# Mutating a minibinder against a Gemella haemolysans hydrolase

The starting design is a 91-residue minibinder that lays its fifth strand alongside a strand of the target, pairing backbone to backbone, while its first helix and fourth strand lean against the neighbouring surface. The target is a YqiA/YcfP family alpha/beta fold hydrolase from Gemella haemolysans.

Target: MNNNTLYASDLTYEFEKARINGATDDNIIKNAEDIQGKELPEGLEYLKDFYDKDTGSSGTAFKDKDTGEVILAYTGTNPNNDKWNDAVKTDIGRIALGLGDGHVDPARKFYEEIRAEYGDDIILTGHSLGGNLAQWIALHYNVQKTIVYNPAP

Starting design: QFEFTEEVLAFAEELAFEVIKSNDGFGDENSSITYSYEPTDDGIEVMIHVTNEDGETLSLEIYADEGTGTMEVIFYRNDEFTFEIIFILEQ

Predicted complex (target, then binder):
């Protein structure tokens, strides 16, 4: 049973932390592994990641070595205070209504970059708000398969 | 369970609205929408059909299983598969 989408959806948070801590392209994998406390799963090969400082949006692309597909895992944003519920409702509503959103632009650009570089054989995934971003991309690009873990309300 | 079914139906309506907005030619108020659903042993199946004035269709099939904590949503355009989203309520 292939759990690589679950692993990718968890790992993208470690890559985000690595970038927040100042990791560079040369050491991003090592920093993510250090934060996780173990090596990446053998079934996943890191390809590329993004972290957008303006929105806090991030995501990581992996090669699924078992299937040959690209797994694109989105890490949502992490609002910091009492406005979390209001922010979630606003983001979901804007995503649901197709209105422009600062969180969506970086995620959309990353998807297009990955598709251009690695082809169309992409599976999207993410936890919670990252799952909402994956869902938005799936709906607007008709991405063949998306797996959303613990979706936000 | 009754609460689970209500949540799936509410989600299905919201998702149908987004799919209509994301597909050219279906954002018209004149598009017709029909809903049907059928309880299953472990959850619910929901069918949503959207037909526009030109006779084109968008369809969503939703298979929600409370026992496994999963909801599979399958999208069709003119009766042909386009994509799927699988929601997993883990923990």
């Amino acid at each position: 049973m292939n759990n690589n989408t679950l692993y990718a959806s968890d790992l993208t948070y470690e890559f985000e932390k690595a970038r927040i801590n100042g990791a560079t392209d040369d050491n991003i994998i090592k920093n993510a592994e250090d934060i996780q406390g173990k090596e990446l799963p053998e079934g996943l090969e890191y390809l590329k990641d993004f972290y957008d400082k303006d929105t806090g949006s991030s995501g990581t692309a992996f090669k699924d070595k078992d299937t040959g597909e690209v797994i694109l895992a989105y890490t949502g944003t992490n609002p910091n205070n009492d406005k979390w519920n209001d922010a979630v409702k606003t983001d979901i509503g804007r995503i649901a209504l197709g209105l422009g959103d600062g969180h969506v632009d970086p995620a959309r650009k990353f998807y297009e970059e990955i598709r251009a570089e690695y082809g169309d054989d992409i599976i999207l995934t993410g936890h919670s708000l990252g799952g909402n971003l994956a869902q938005w991309i799936a709906l607007h690009y008709n991405v063949q398969k998306t797996i959303v873990y613990n979706p936000a309300p | 369970q009754f609460e689970f079914t209500e949540e799936v139906l509410a989600f299905a309506e919201e998702l149908a609205f987004e799919v209509i907005k994301s597909n050219d030619g279906f954002g018209d108020e004149n598009s017709s929408i029909t809903y049907s659903y059928e309880p299953t042993d472990d959850g619910i199946e929901v069918m949503i059909h959207v037909t526009n004035e030109d006779g084109e269709t968008l369809s969503l099939e939703i298979y929600a299983d409370e026992g496994t904590g999963t909801m599979e949503v399958i999208f069709y355009r003119n009766d042909e598969f386009t994509f799927e989203i699988i929601f997993i309520l883990e923990q």

The binder's E84, I86 and I88 form backbone hydrogen bonds with the target's Q144, T146, V148 and N150. The alternating residues F83, I85 and F87 press their side chains against the target, and the binder's L15, F75 and F83 gather around the target's helical L139.

All structures and outcomes here are computed, and none has been tested experimentally. Each mutant is compared with its parent, the best design so far.

## I85Y/F87Y

What happens when two hydrophobic residues on the pairing strand become tyrosines?

Result: I85Y/F87Y is predicted to weaken binding greatly. In the parent, I85 rests on the target's A138 and T146, and F87 on its Q135 and V148. The mutant cannot be placed reliably, and either tyrosine could be responsible.

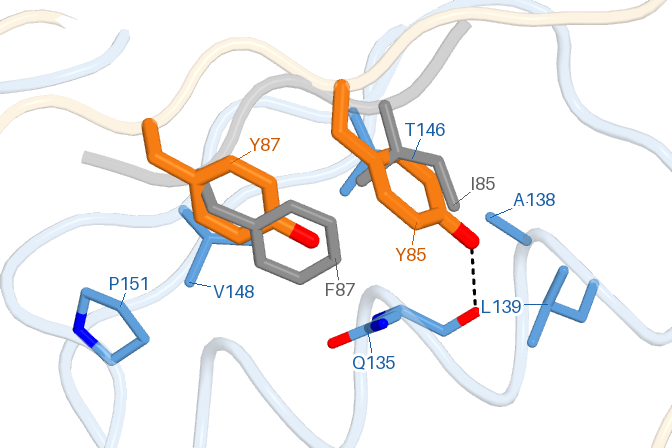
I85Y/F87Y, with old side chains gray, new ones orange, and target residues including Q135, A138, T146 and V148 blue. The close-ups each come from a single predicted structure, whose polar contacts are dashed; the text goes by what most predictions agree on, which may be fewer bonds.

## E18Q/E84N

How does the binder fare with two acids turned into amides?

Result: E18Q/E84N scores below the parent. Position 18 trades contact with the target's L97 for a hydrogen bond to its Q135. N84 keeps the backbone pairing but no longer reaches target K145, possibly giving up a charge attraction.

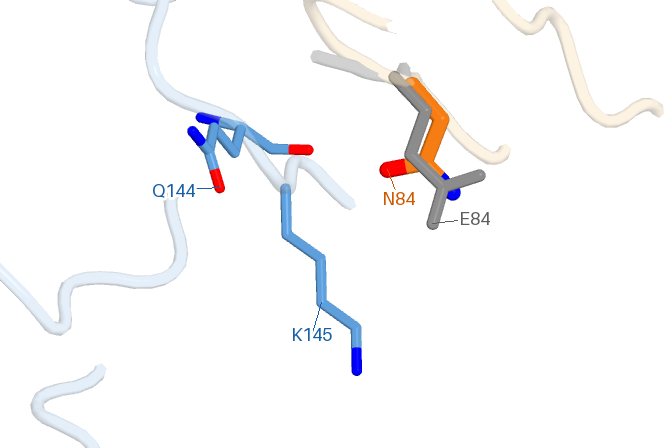
E84N beside target Q144 and K145.

## L15V/F75Y

Suppose a helix leucine shrinks while a fourth-strand ring gains a hydroxyl?

Result: With L15V/F75Y the modelled interface deteriorates sharply, leaving no dependable pose. Both original residues touch the target's L139, so disturbed hydrophobic packing is plausible, though the two effects cannot be separated.

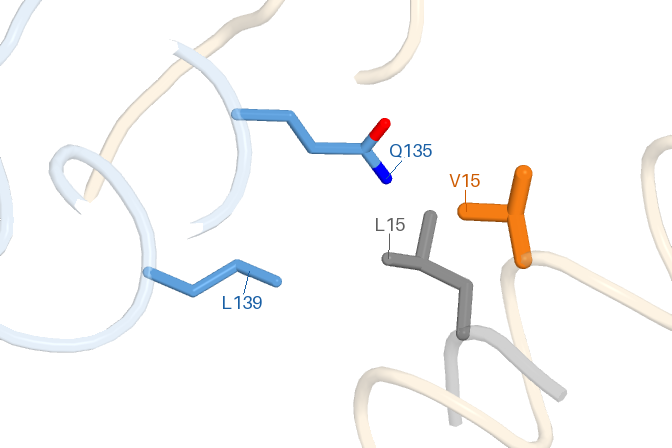
L15V near target Q135 and L139.

## F87W

What does a larger ring do at position 87?

Result: F87W is predicted to be harmful. Tryptophan keeps the contacts with target Q135 and V148, reaches I92 and hydrogen bonds to Q135. However, the binder shifts and its F75 leaves target L139, suggesting that the bulk is accommodated at a cost elsewhere.

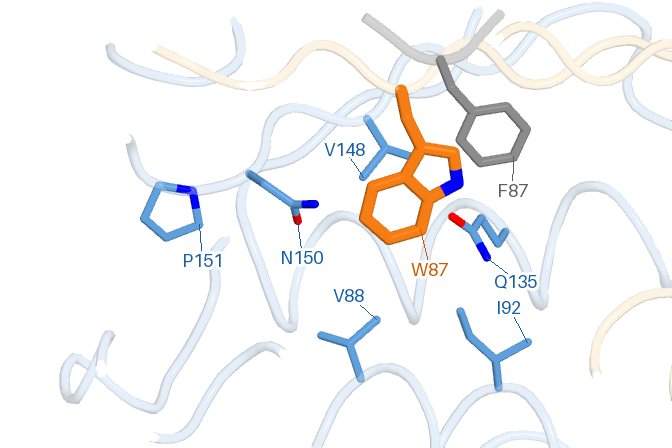
F87W among target I92, Q135, V148 and P151.

## K21E/I88F

What follows from reversing a helix charge and making position 88 aromatic?

Result: K21E/I88F scores about level with the parent. Position 21 has no lasting target contact in either form. F88, like isoleucine, lies against the target's I147 and Y149 and preserves the backbone bonds.

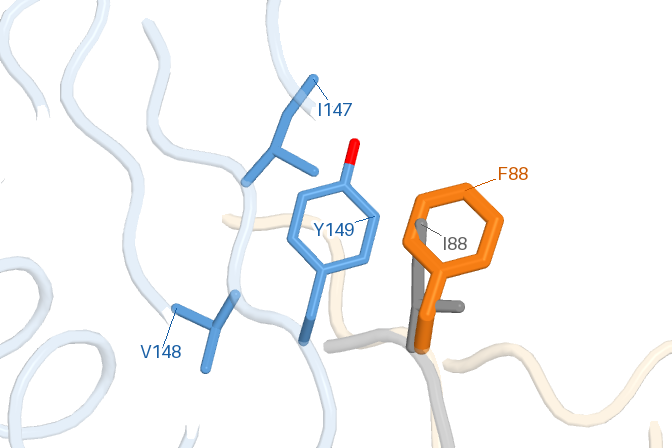
I88F beside target I147, V148 and Y149.

## L15R

How does arginine compare with leucine at position 15?

Result: L15R is predicted to weaken binding. The side chain moves from the target's L139 to its Q135. Although binder V19 now meets L139, F75 loses it, and I85 loses target A138. A charge seems poorly suited to this hydrophobic cluster.

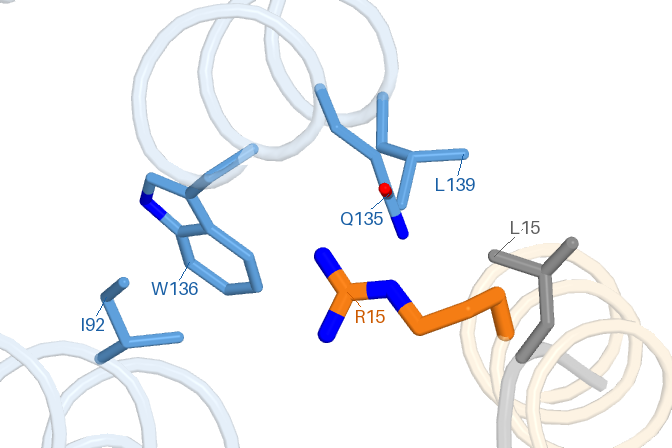
L15R near target I92, Q135, W136 and L139.

## F83Y/I88D

What if both ends of the paired stretch become more polar?

Result: F83Y/I88D scores far below the parent, with no trustworthy placement. The parent's F83 touches target L139, N142 and Q144, and its I88 covers target I147 and Y149. Burying aspartate against that last pair may be costly, but the tyrosine could also contribute.

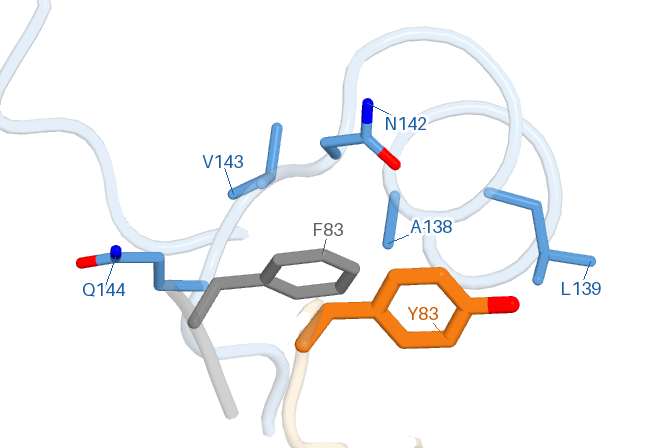
F83Y beside target L139, N142 and Q144.

## I86Q

Does the side chain matter where a residue pairs through its backbone?

Result: I86Q is predicted to be harmful. The hydrogen bonds to target T146 and V148 persist, so the contacts do not explain the loss. Isoleucine's preference for strands may play a part.

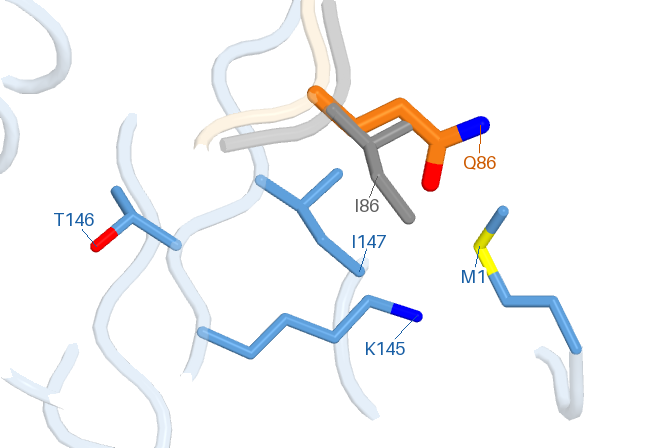
I86Q near target M1, K145, T146 and I147.

## K21A/F75W

What comes of trimming position 21 and enlarging position 75?

Result: The modelled interface deteriorates with K21A/F75W. A21 merely grazes the target's A96, W75 fails to hold the contact with target L139, and I85 loses target A138. Those losses cast suspicion on the tryptophan, although it is not tested alone.

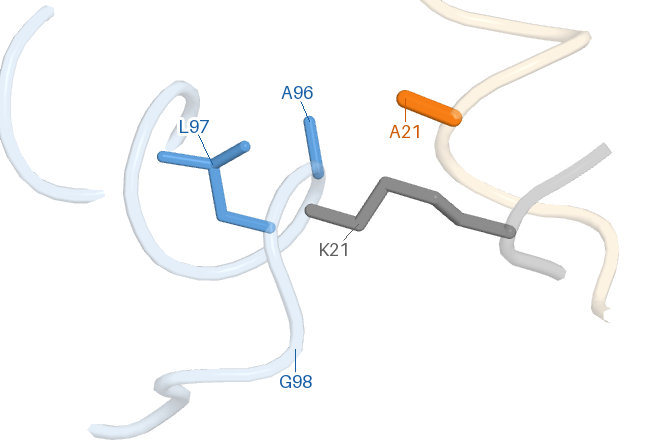
K21A near target A96, L97 and G98.

## E18M/I86V

How about methionine on the helix and valine on the pairing strand?

Result: E18M/I86V scores below the parent. Position 18 gives up the target's L97 for glancing contacts with its I92, Q135 and L139, while V86 keeps the backbone bonds. Valine also favors strands, so any cost at position 86 would involve more than strand preference.

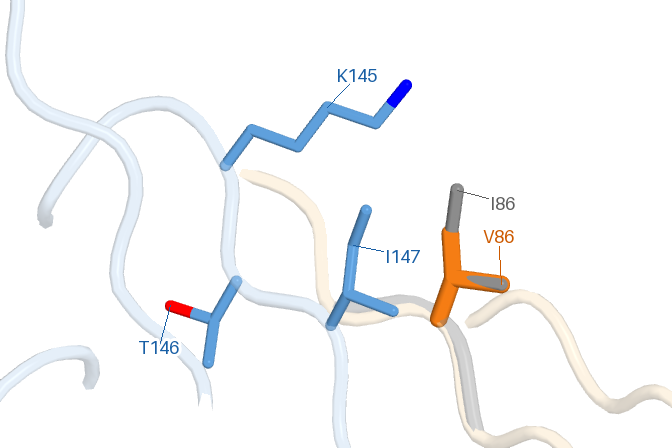
I86V beside target K145, T146 and I147.

## K21R

Does it matter which positive residue occupies position 21?

Result: K21R is predicted to be harmless but no real help, so the starting design remains the parent. Neither side chain settles on the target, and a new contact between binder E90 and target N150 brings no evident gain.

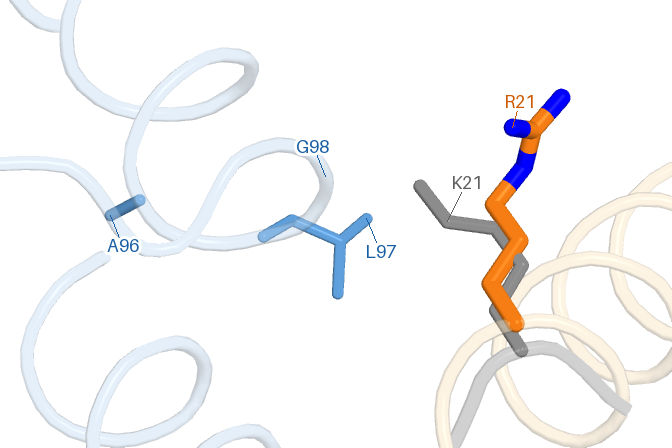
K21R near target A96, L97 and G98.

## F83N

What happens when a small amide replaces the ring at position 83?

Result: F83N is predicted to strengthen binding, and this mutant becomes the parent. Asparagine gives up the target's L139, stays against its Q144 and hydrogen bonds to its N142. Elsewhere, I85 gains target Q135 and E84 loses its packing against target K145. A compact polar group may suit this amide-rich loop better than a ring.

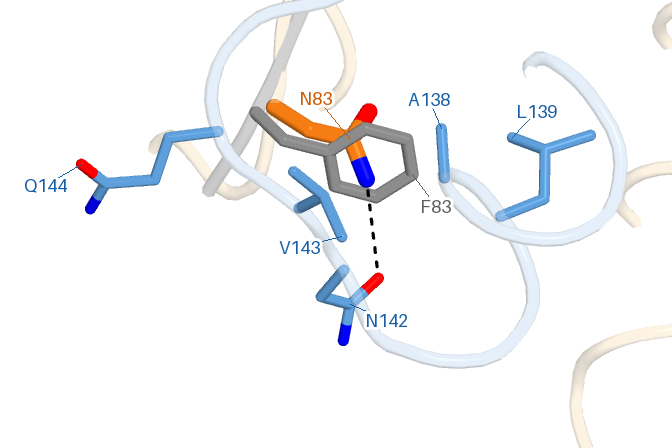
F83N beside target L139, N142 and Q144.

## I88Y

How does tyrosine fare at position 88?

Result: I88Y leaves predicted binding about unchanged and is not kept. It adds the target's I147 to the current parent's contact with Y149, with the backbone pairing intact. As with phenylalanine, a ring appears to fit without advantage.

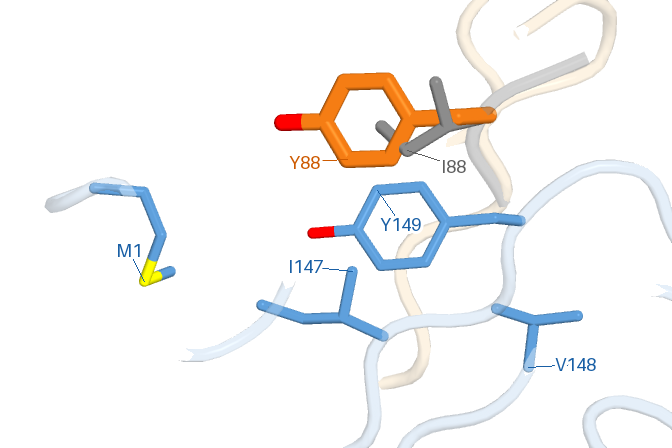
I88Y near target M1, I147 and Y149.

## L89A

What does shortening the next side chain do?

Result: L89A scores much like the parent, which stays in place. Leucine's contact with the target's P151 gives way to a faint brush with its N150, while I88 regains target I147. The leucine seems dispensable.

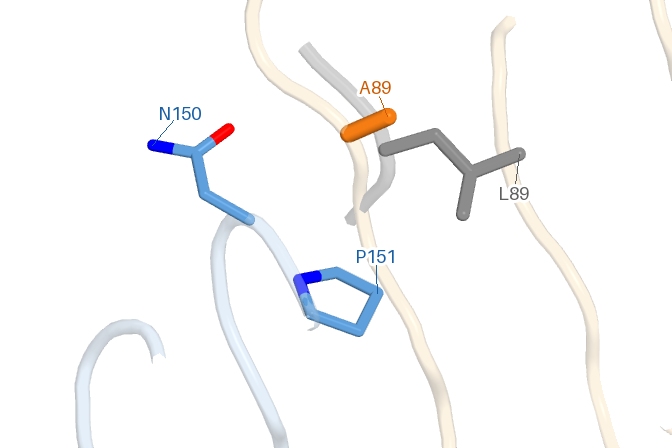
L89A beside target N150 and P151.

## F87Y

What does tyrosine do at position 87 when I85 is left alone?

Result: With F87Y the modelled interface improves, and the mutation is carried forward. The ring keeps its contacts with target Q135, V148 and P151 and adds a hydrogen bond to Q135, apparently without the disruption of tryptophan. This points to I85Y as the trouble in the earlier double mutant, though the parent has since changed.

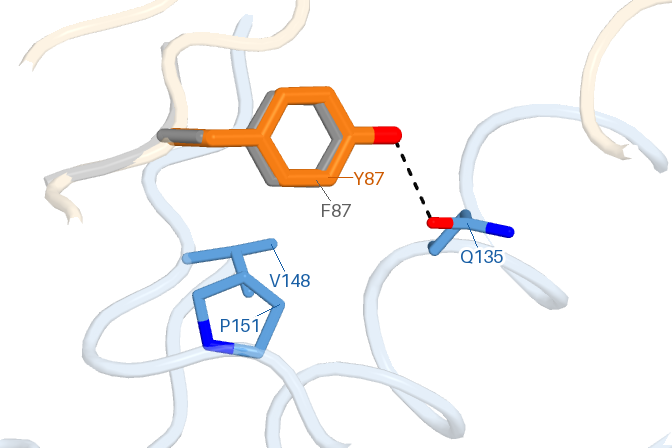
F87Y among target Q135, V148 and P151.

## I85E

What if position 85 carries a negative charge?

Result: I85E is predicted to be very harmful, and no reliable bound arrangement emerges. In the parent, isoleucine nestles among the target's Q135, A138, L139 and T146. Glutamate would probably have to shed water there with no opposite charge to compensate.

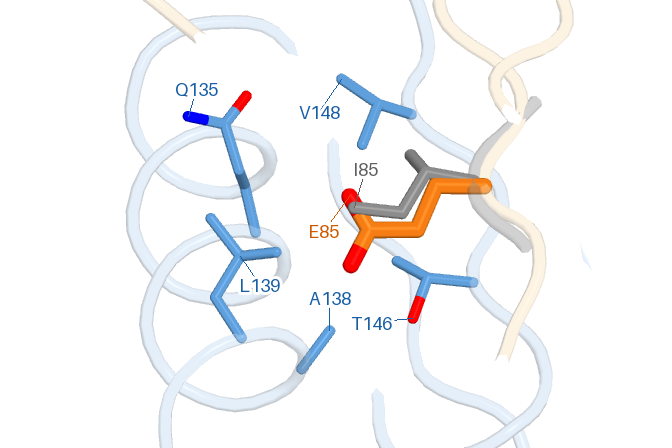
I85E laid onto the parent's pose, with target Q135, A138, L139 and T146.

## F17E/S22A

How does the helix respond to a new acid and the loss of a hydroxyl?

Result: F17E/S22A scores above the parent, and both mutations are kept. A22 still rests on the target's L139 and H140 but lacks serine's hydrogen bond to H140, and position 17 makes no stable contact either way. I85 also loses target L139, and Y87 its packing against target Q135, so the contacts do not explain the gain. Alanine may stabilize the helix, or glutamate may suit an exposed position.

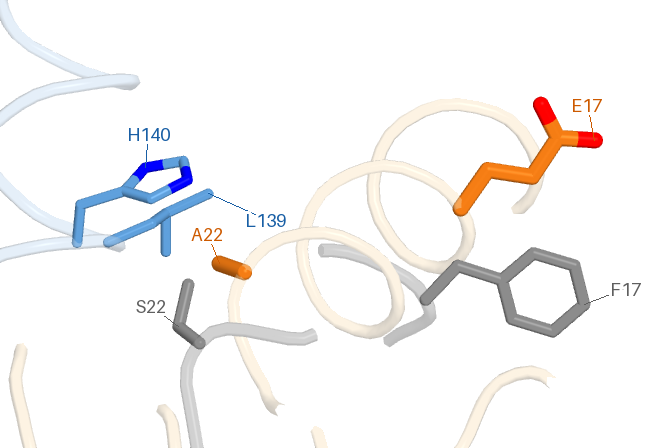
F17E/S22A with target L139 and H140.

## The final design and what this target wants

The best design is F17E/S22A/F83N/F87Y. It scores far above the start, and its interface is predicted with confidence.

Final design: QFEFTEEVLAFAEELAEEVIKANDGFGDENSSITYSYEPTDDGIEVMIHVTNEDGETLSLEIYADEGTGTMEVIFYRNDEFTNEIIYILEQ

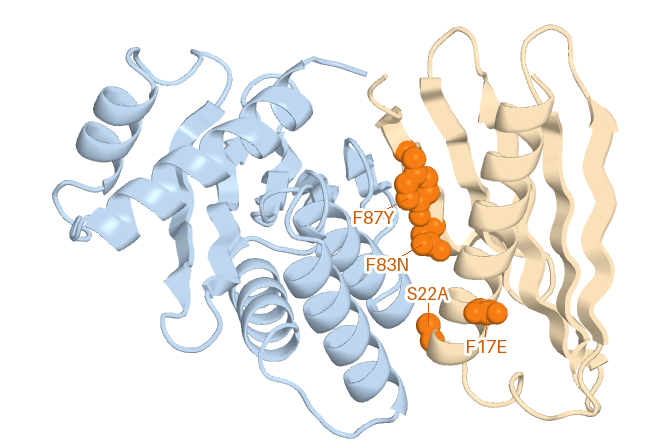
The final complex, with the target pale blue, the binder pale orange and side chains that differ from the start as orange spheres.

The predictions favor a binder strand whose positions 84, 86 and 88 pair with the target's backbone from Q144 to N150. Along that strand, they favor a small amide at 83, isoleucine at 85 and 86, and a tyrosine at 87 that hydrogen bonds to target Q135. In the final model N83 retains only its contact with target Q144, so its benefit may not depend on the bond to N142. Position 88 accepts isoleucine or an aromatic ring, and positions 21 and 89 appear tolerant.

Beside the strand, the predictions favor hydrophobic cover for the target's L139, supplied in the end by the binder's V19, A22 and F75. They disfavor arginine at 15, glutamate at 85, glutamine at 86 and tryptophan at 87. Tyrosine at 85, aspartate at 88 and larger rings at 75 are suspect, though seen only in double mutants. An added hydrogen bond appears to help only when the surrounding packing largely survives.